# Fitting a minibinder to an aromatic surface on a PEP-CTERM protein

How does a small helical protein grip a surface of aromatic rings, glycine-rich loops and exposed backbone? The rings offer nonpolar area to cover, while backbone groups need hydrogen-bond partners if they lose their water, and nearby glutamates add negative charge. That is the problem posed by this site on a PEP-CTERM sorting domain-containing protein from Phycisphaerae.

The target sequence: MNKFFTACSALLCATGAQAAIIDTYQVGTGLNTSTVQVDFQNGNGYLFEVSWQGAGTTGWDLMVTIADEIDGFDLDFSTSEWGVFLMGITAFDDNDWGTGAGWQDGIEDYWHYWTSDSMGDPWVSSMVGVDSRLVSDGSMDGWVFMSPDAPQLVPAPGAIALLAIGFAARRRRR

The starting 80-residue minibinder: ESFFRRLVRRALESPGFSFQRLQLLLQNVKDGTPEERREFAELLKEVLKSDDARASASSGDGRKFREILRSLFEKLKADQ

Backbone model:
């Protein structure tokens, strides 16, 4: 009993120190679906399942769809010959804004853009702007403020159940 | 090695590289002194010749990245 409680406390502390997805939304219309994940500096993550259609749909089109359909989701961006630079994302009470002003001091205070072509594929740092990223059915876009790490892992419902099964199996093996 | 050379190398070799980091670099170079912009143009020329840039050009996203760097180089060169 005591060893299991200690292990549970350590696991809970570890998971509590990591970011968590706090809400999931569904927006848009169309035959294709892509996921946009937004991880704020405080560890709060948001998932947006965006339905779309039409060849040439971009990651920026997904972001605009979210902002148009969800009150409280706002974007602060600029446009240049190099494309859209996304400076700020607001999701309800969460807001992070940055232009990388601290980069000379090693502070990555800006939104990092990540992509994946399919659920289960590893995240890769985008080599193109959000307005040039073409999306495909099942693709994922990820935004992480400040951290150079990939978007946080999203536990599948089966992954949570697997951890619970492992814990129960360990107790049965006594 | 100049500050701009280190910055470009970090952008290309960083495990957390993001295109938005390149946009920030471009904005800082655009606001720099003529000497700083000249140094950056020479660094881009060297990067575009490197084997790493040629290897990255074999992918679709790598090809777009290389095209963006070349476009910047030509623009900086024209401004000199």
């Amino acid at each position: 009993m005591n060893k299991f409680f200690t292990a549970c406390s350590a696991l809970l502390c570890a998971t509590g120190a990591q970011a968590a997805i706090i809400d999931t939304y569904q927006v848009g219309t169309g035959l294709n679906t892509s996921t946009v994940q937004v991880d704020f500096q405080n560890g709060n993550g948001y998932l947006f399942e965006v339905s779309w259609q039409g060849a040439g749909t971009t990651g920026w089109d997904l972001m605009v769809t979210i902002a148009d359909e969800i009150d409280g989701f706002d974007l602060d961006f600029s446009t240049s010959e190099w494309g859209v630079f996304l400076m700020g994302i607001t999701a309800f009470d969460d807001n992070d804004w940055g232009t990388g002003a601290g980069w000379q001091d090693g502070i990555e205070d800006y939104w990092h853009y990540w992509t994946s072509d399919s659920m289960g594929d590893p995240w890769v740092s985008s080599m193109v702007g959000v307005d040039s990223r073409l999306v495909s059915d099942g693709s994922m876009d990820g935004w992480v403020f400040m951290s150079p790490d990939a978007p946080q892992l999203v536990p599948a419902p089966g992954a949570i159940a697997l951890l619970a099964i492992g814990f129960a199996a360990r107790r049965r093996r006594r | 090695e100049s500050f701009f050379r280190r910055l470009v190398r970090r952008a290309l070799e960083s495990p957390g590289f993001s295109f938005q980091r390149l946009q920030l670099l471009l904005q800082n170079v655009k606001d720099g002194t003529p000497e700083e912009r000249r140094e950056f143009a020479e660094l881009l020329k060297e990067v575009l010749k490197s084997d790493d840039a040629r290897a990255s050009a074999s992918s679709g996203d790598g090809r777009k990245f290389r095209e963006i760097l070349r476009s910047l180089f030509e623009k900086l060169k024209a401004d000199q």

Nothing here is measured: structures and binding effects alike are computational predictions.

In the starting model, the binder's helix 2 runs across the site, near the target's Phe85, Tyr110 and the stretch from Ser126 to Gly129. Helix 1 meets the target's Trp103, and helix 5 its Trp82 and Met127. A script chooses substitutions in the binder, and each mutant is built on, and compared with, the best design so far, the incumbent.

1. For F19L/R21H, the prediction is a setback. In the incumbent, binder Phe19 lies against target Met127, Val128 and Gly129, while binder Arg21 forms a salt bridge with target Glu108. The mutant cannot be placed reliably on the target. Leucine lacks the flat ring and histidine is shorter and mostly uncharged, so either could be responsible.

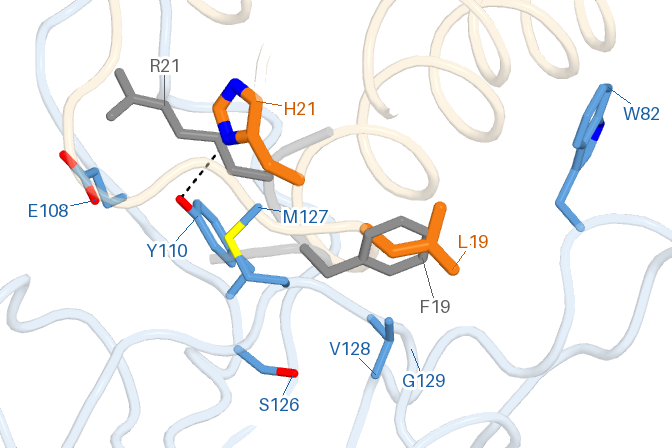
F19L/R21H near target Glu108, Tyr110 and Met127 to Gly129, with old side chains gray, new ones orange and target residues blue. The close-ups each come from a single predicted structure, whose polar contacts are dashed; the description keeps to bonds found in a majority of the models.

2. L7I/F19T/Q23R compromises predicted affinity. Binder Leu7 normally touches target Trp103, and binder Gln23 hydrogen-bonds to the backbone of target Trp82 and Val84. The new binding geometry is uncertain. Threonine offers far less surface than the ring at 19, but the three effects cannot be separated.

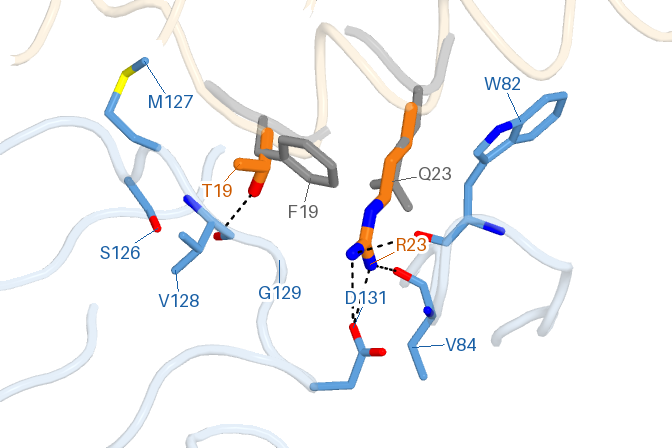
F19T/Q23R with target Trp82, Val84 and Ser126 to Gly129.

3. With F3Y/I68L, modelled binding holds steady, and the incumbent stays. Binder Tyr3 keeps the contact with target Gln104 but gives up Trp103, while binder Leu68 meets target Trp82 as isoleucine did. Both positions seem to allow a conservative swap.

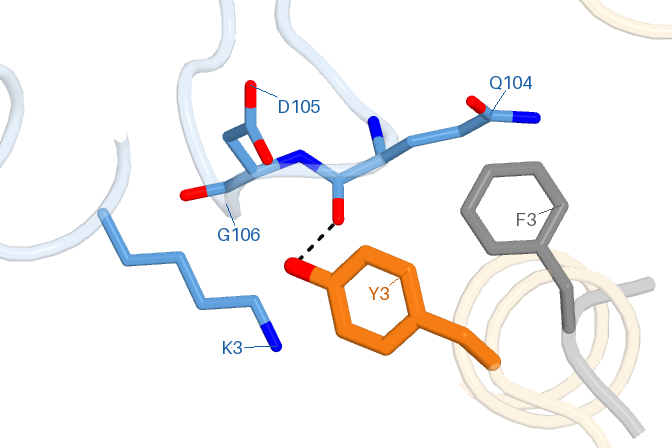
F3Y near target Gln104, Asp105 and Gly106, with the old binder laid onto the new pose.

4. Given F19Y/Q23M, the mutant is expected to surpass the incumbent by a wide margin, and both substitutions carry forward. Binder Tyr19 keeps its predecessor's contacts, including a backbone hydrogen bond with target Ser126. It also reaches target Trp82, Gly83 and Val84, touching them and hydrogen-bonding to their backbone. Binder Met23 gives up glutamine's bonds to that stretch but stays against target Phe85, a suitable partner for a flexible, nonpolar chain. Elsewhere, binder Ser71 and Lys75 gain contact with Trp82, while a few contacts lapse, including binder Phe17's bond to target Ser125. Closer enclosure of the Trp82 loop may explain the gain, which belongs to the pair.

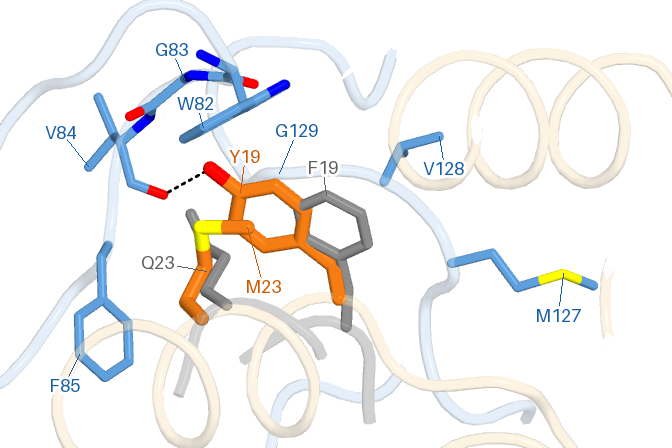
F19Y/Q23M with target Trp82 to Phe85 and Met127 to Gly129.

5. The computed verdict on M23I/D61S is a large setback. Binder Met23 had rested on target Phe85, and binder Asp61 on target Val128; the mutant has no dependable placement. Isoleucine branches next to the backbone and may fit poorly where methionine can bend, though the shorter serine could also contribute.

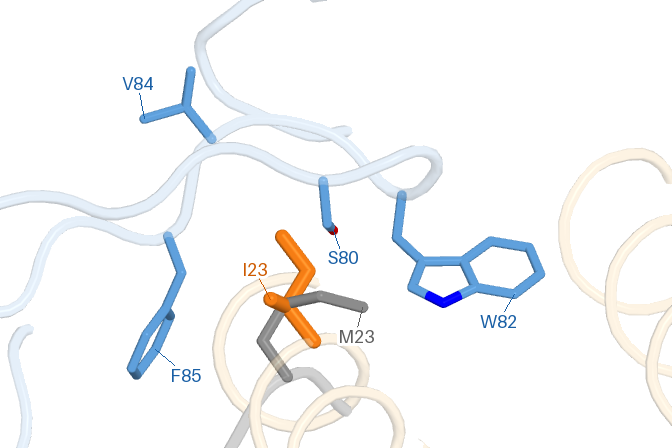
M23I beside target Ser80, Trp82, Val84 and Phe85.

6. Y19D/R21Y severely compromises predicted affinity, and the model settles on no clear complex. Aspartate puts a charge where the binder's ring lay between the target's Trp82 and Val128 loops, a plausibly costly exchange. Tyrosine at binder position 21 also cannot form arginine's salt bridge with target Glu108.

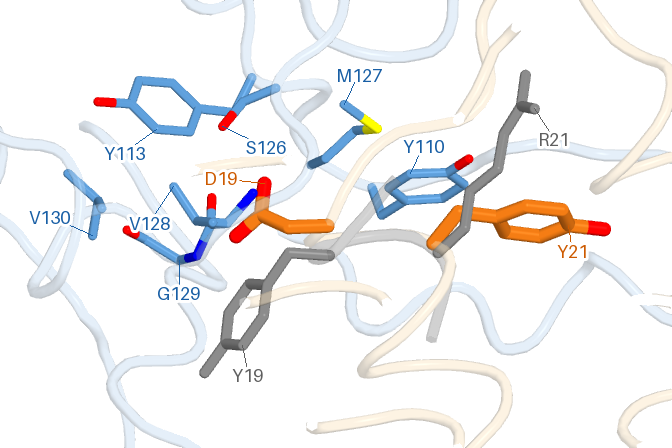
Y19D/R21Y with target Tyr110, Tyr113 and Ser126 to Val130.

7. With M23V/K75N, modelled binding deteriorates sharply, leaving the new contacts unresolved. Valine is branched and shorter than binder Met23, so it may struggle to cover target Phe85. Replacing binder Lys75 also removes the charge that paired with target Glu81 and the long chain that lay along Trp82.

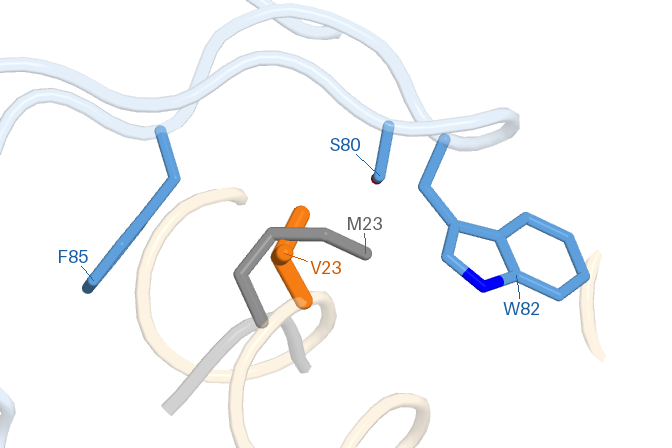
M23V beside target Ser80, Trp82 and Phe85.

8. Given G16H/Q20M, the mutant is expected to fall far short of the incumbent, and its position on the target is uncertain. Binder Gly16 has no consistent target contact, but binder Gln20 sits among target Phe85, Tyr110 and Trp143 and hydrogen-bonds to the backbone of Leu86 and Trp111. Methionine cannot replace the amide's bonds, which is a likely cost. Losing glycine might also strain the binder's loop.

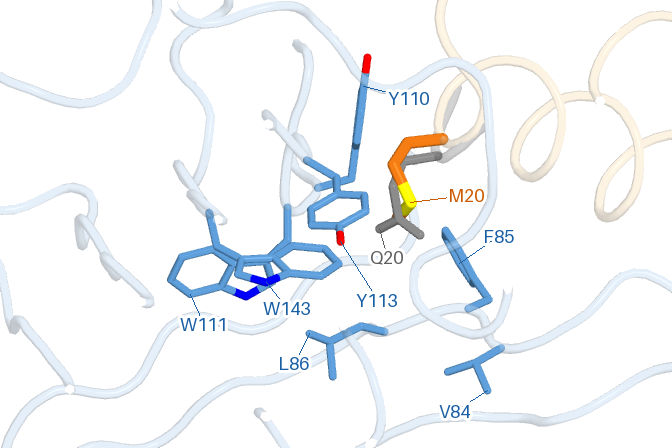
Q20M among target Phe85, Leu86, Tyr110, Trp111 and Trp143.

9. For M23R/I68E, the prediction is a major setback. Binder Met23 and Ile68 present nonpolar surfaces to target Phe85 and Trp82, respectively, and both become charged. No trustworthy arrangement emerges, but the cost of stripping water from those charges is a reasonable suspect.

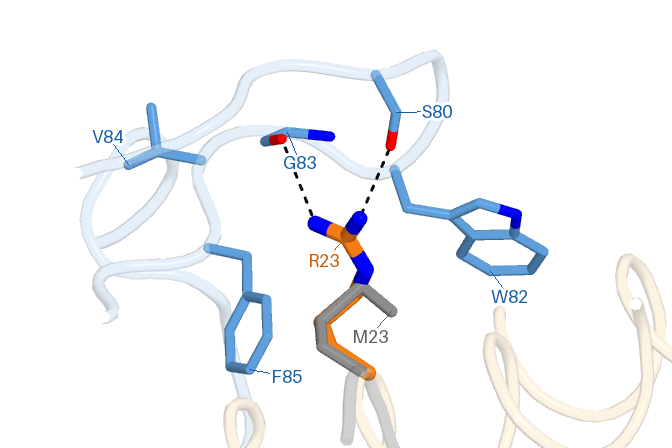
M23R beside target Ser80 and Trp82 to Phe85.

10. R21D/N28Q compromises predicted affinity. Binder Asp21 still hydrogen-bonds to target Tyr110, but arginine's packing against that ring and its salt bridge with Glu108 are gone. Binder Asn28 had bonded to the backbone of target Thr99 and Gly100, which the longer glutamine only grazes. Binder Ser71 also loses its bond to target Trp82, and Tyr19 its packing against target Gly83. Either substitution could account for the decline.

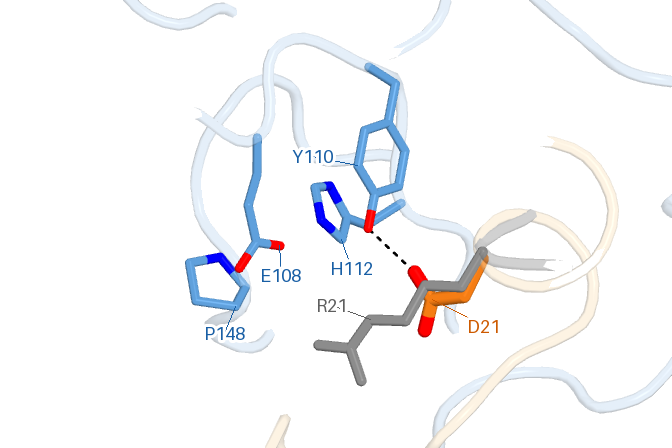
R21D with target Glu108, Tyr110, His112 and Pro148.

11. With Y19M/D61M, modelled binding deteriorates greatly, and the binder's placement becomes unreliable. Methionine is nonpolar, but it may be a poor stand-in for the broad ring of binder Tyr19 against target Gly83 and Gly129. The simultaneous change at binder position 61, beside target Val128, clouds the attribution.

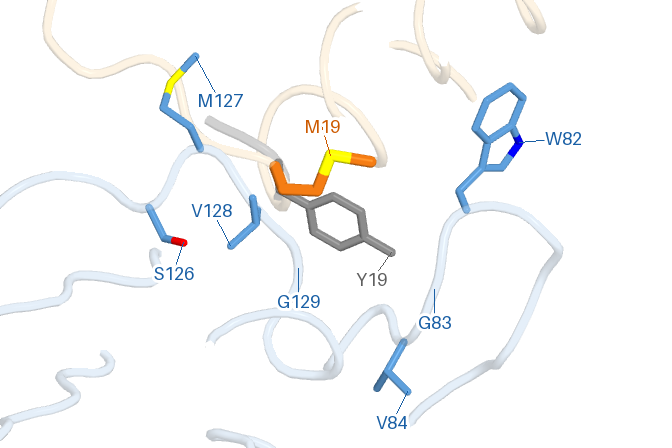
Y19M between target Trp82 to Val84 and Ser126 to Gly129.

12. Given I68L/S71D, the mutant is expected to fall short of the incumbent. Binder Leu68 still touches target Trp82, and binder Asp71 keeps serine's hydrogen bond to it, but now brings a negative charge near target Glu81. Binder Tyr19 also loses its bond to target Gly83. Since I68L appeared in an earlier neutral mutant, repulsion is the likelier explanation.

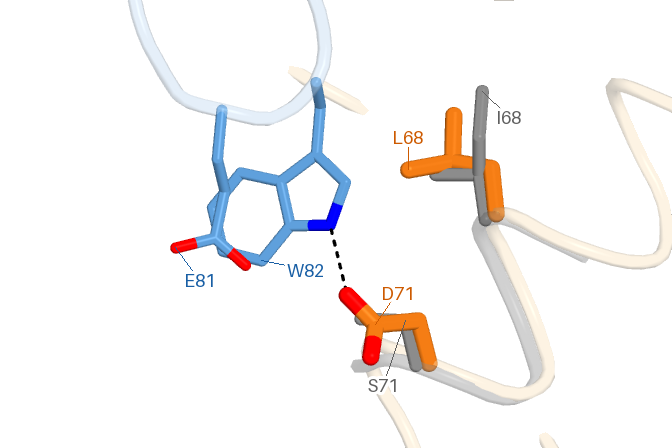
I68L/S71D beside target Glu81 and Trp82.

13. The computed verdict on Y19Q/D61W is a large setback, with no well-defined complex to inspect. Glutamine can hydrogen-bond but lacks the aromatic face that binder Tyr19 sets between the target's loops. A bulky tryptophan at binder position 61 might also crowd target Val128.

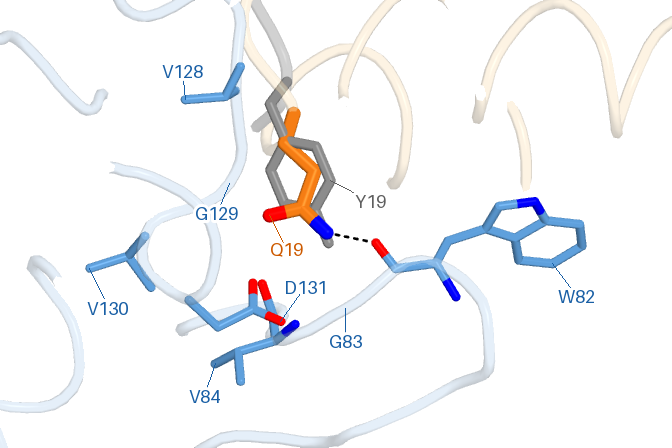
Y19Q with target Trp82 to Val84 and Val128 to Asp131.

14. F3D/N28Y/F65V heavily compromises predicted affinity. In the incumbent, binder Phe3 touches target Gln104, binder Asn28 bonds to the backbone of target Thr99 and Gly100, and binder Phe65 meets target Met127. The mutant removes two rings and replaces a compact amide with another. Its pose is too uncertain to show which change matters.

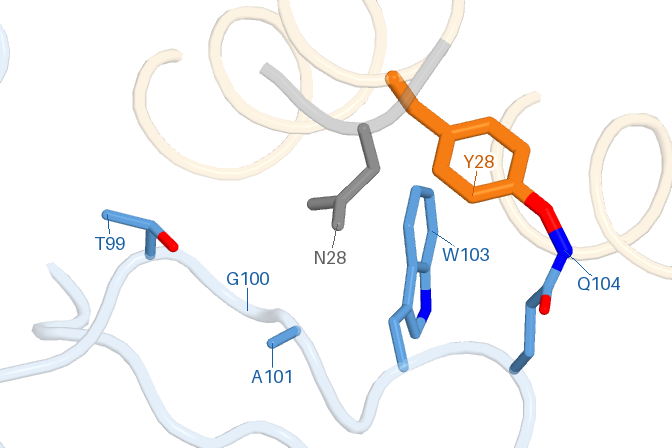
N28Y near target Thr99 to Ala101, Trp103 and Gln104.

15. With Q20R/L24I, modelled binding deteriorates sharply, and no convincing fit appears. Arginine is longer than binder Gln20 and its side chain only donates hydrogen bonds, so it may not match the backbone of target Leu86 and Trp111. Isoleucine also reshapes binder position 24, where leucine touched target Gly100, Trp103 and Tyr110.

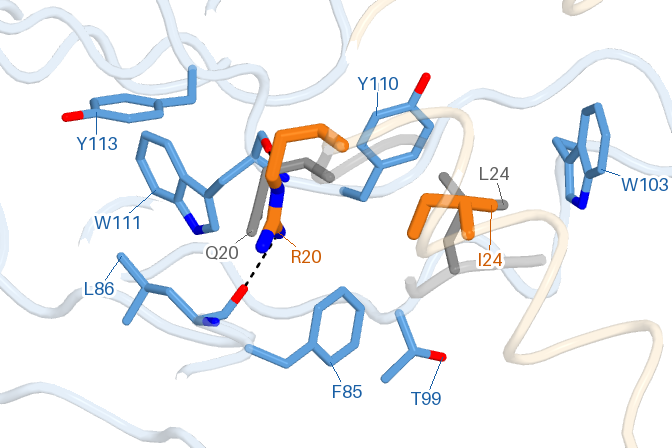
Q20R/L24I with target Phe85, Leu86, Trp103, Tyr110 and Trp111.

16. Given Y19F/R21D/L24A, the mutant is expected to surpass the incumbent, and all three substitutions carry forward. Binder Phe19 loses the hydroxyl's hydrogen bonds yet still touches both target loops and keeps its backbone bond with Ser126, suggesting that the ring matters more than the hydroxyl. Binder Asp21 touches and hydrogen-bonds to target Tyr110, but faces a like charge in Glu108. Binder Ala24 retains only the Tyr110 contact. These contacts do not explain the gain, although alanine's preference for helices could help. Arginine's salt bridge appears dispensable in this combination.

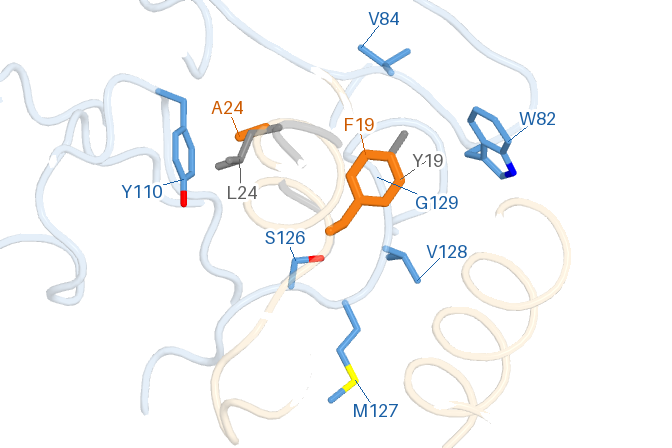
Y19F/L24A with target Trp82, Val84, Tyr110 and Ser126 to Gly129.

17. For M23L/I68T, the prediction is a large setback. Binder Leu23 touches target Trp82 as well as Phe85, and binder Thr68 still meets Trp82. However, binder Phe19 loses contact with target Trp82 and Gly83, and binder Leu7 with target Trp103. Branched leucine may nudge the loop away from Phe19, or the smaller, more polar threonine may support Trp82 less well.

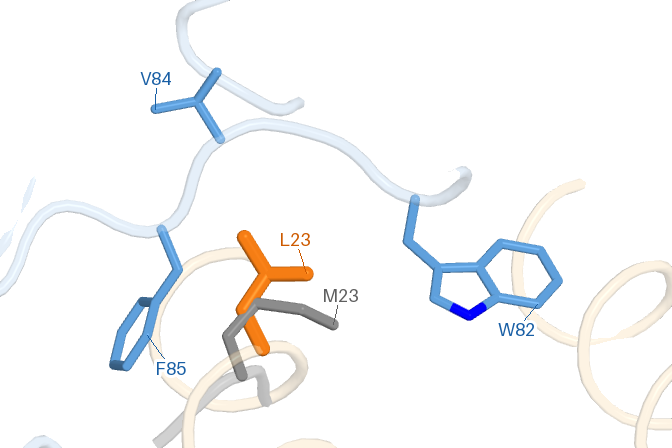
M23L beside target Trp82, Val84 and Phe85.

18. F3A/L72V boosts predicted affinity, and the mutant becomes the incumbent. Binder position 3 has no lasting target contact either before or after the change. Binder Val72 keeps leucine's contact with target Trp82, and binder Gln27 newly meets target Thr99. The smaller side chains may let the helices settle differently, but the contacts offer little explanation.

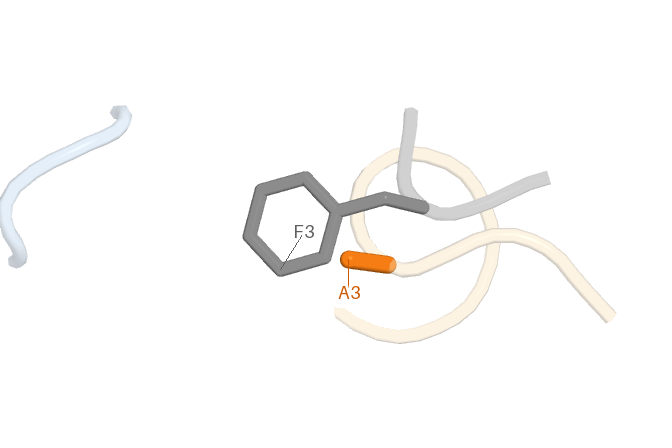
F3A, with no target residue close enough to be drawn.

This last mutant is the overall best. It differs from the start by F3A/R21D/Q23M/L24A/L72V, with position 19 back at phenylalanine. Its interface is modelled with confidence, and it is predicted to bind far better than the starting design.

The final sequence: ESAFRRLVRRALESPGFSFQDLMALLQNVKDGTPEERREFAELLKEVLKSDDARASASSGDGRKFREILRSVFEKLKADQ

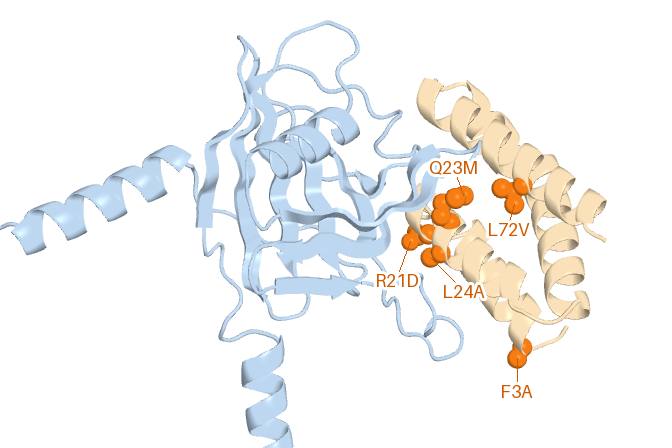
The final complex, with the target pale blue, the binder pale orange and side chains that differ from the start shown as orange spheres.

What does this target want from a binder? Because the substitutions come in groups, the preferences are inferences, but the predictions favor an interface centered on binder positions 19, 20 and 23. Position 19 suits phenylalanine or tyrosine, with its ring between the target's Trp82 and Val128 loops and its backbone bonded to Ser126. Position 20 suits glutamine, whose amide satisfies the backbone of target Leu86 and Trp111. Position 23 suits flexible methionine against target Phe85.

Around that center, the predictions favor enclosing target Trp82 with nonpolar side chains at binder positions 26, 68 and 72, supported by Ser71 and Lys75. Binder Asn28 suits the backbone of target Thr99 and Gly100, while binder Phe4, Leu7, Val8 and Leu25 cover target Trp103. Binder positions 3 and 24 can be as small as alanine, and 21 can accept aspartate in the right company. The changes to avoid, on these predictions, are losing the ring at 19, replacing the amide at 20, putting a branched or charged side chain at 23, making 68 polar, and placing an acid at 71 beside the target's Glu81.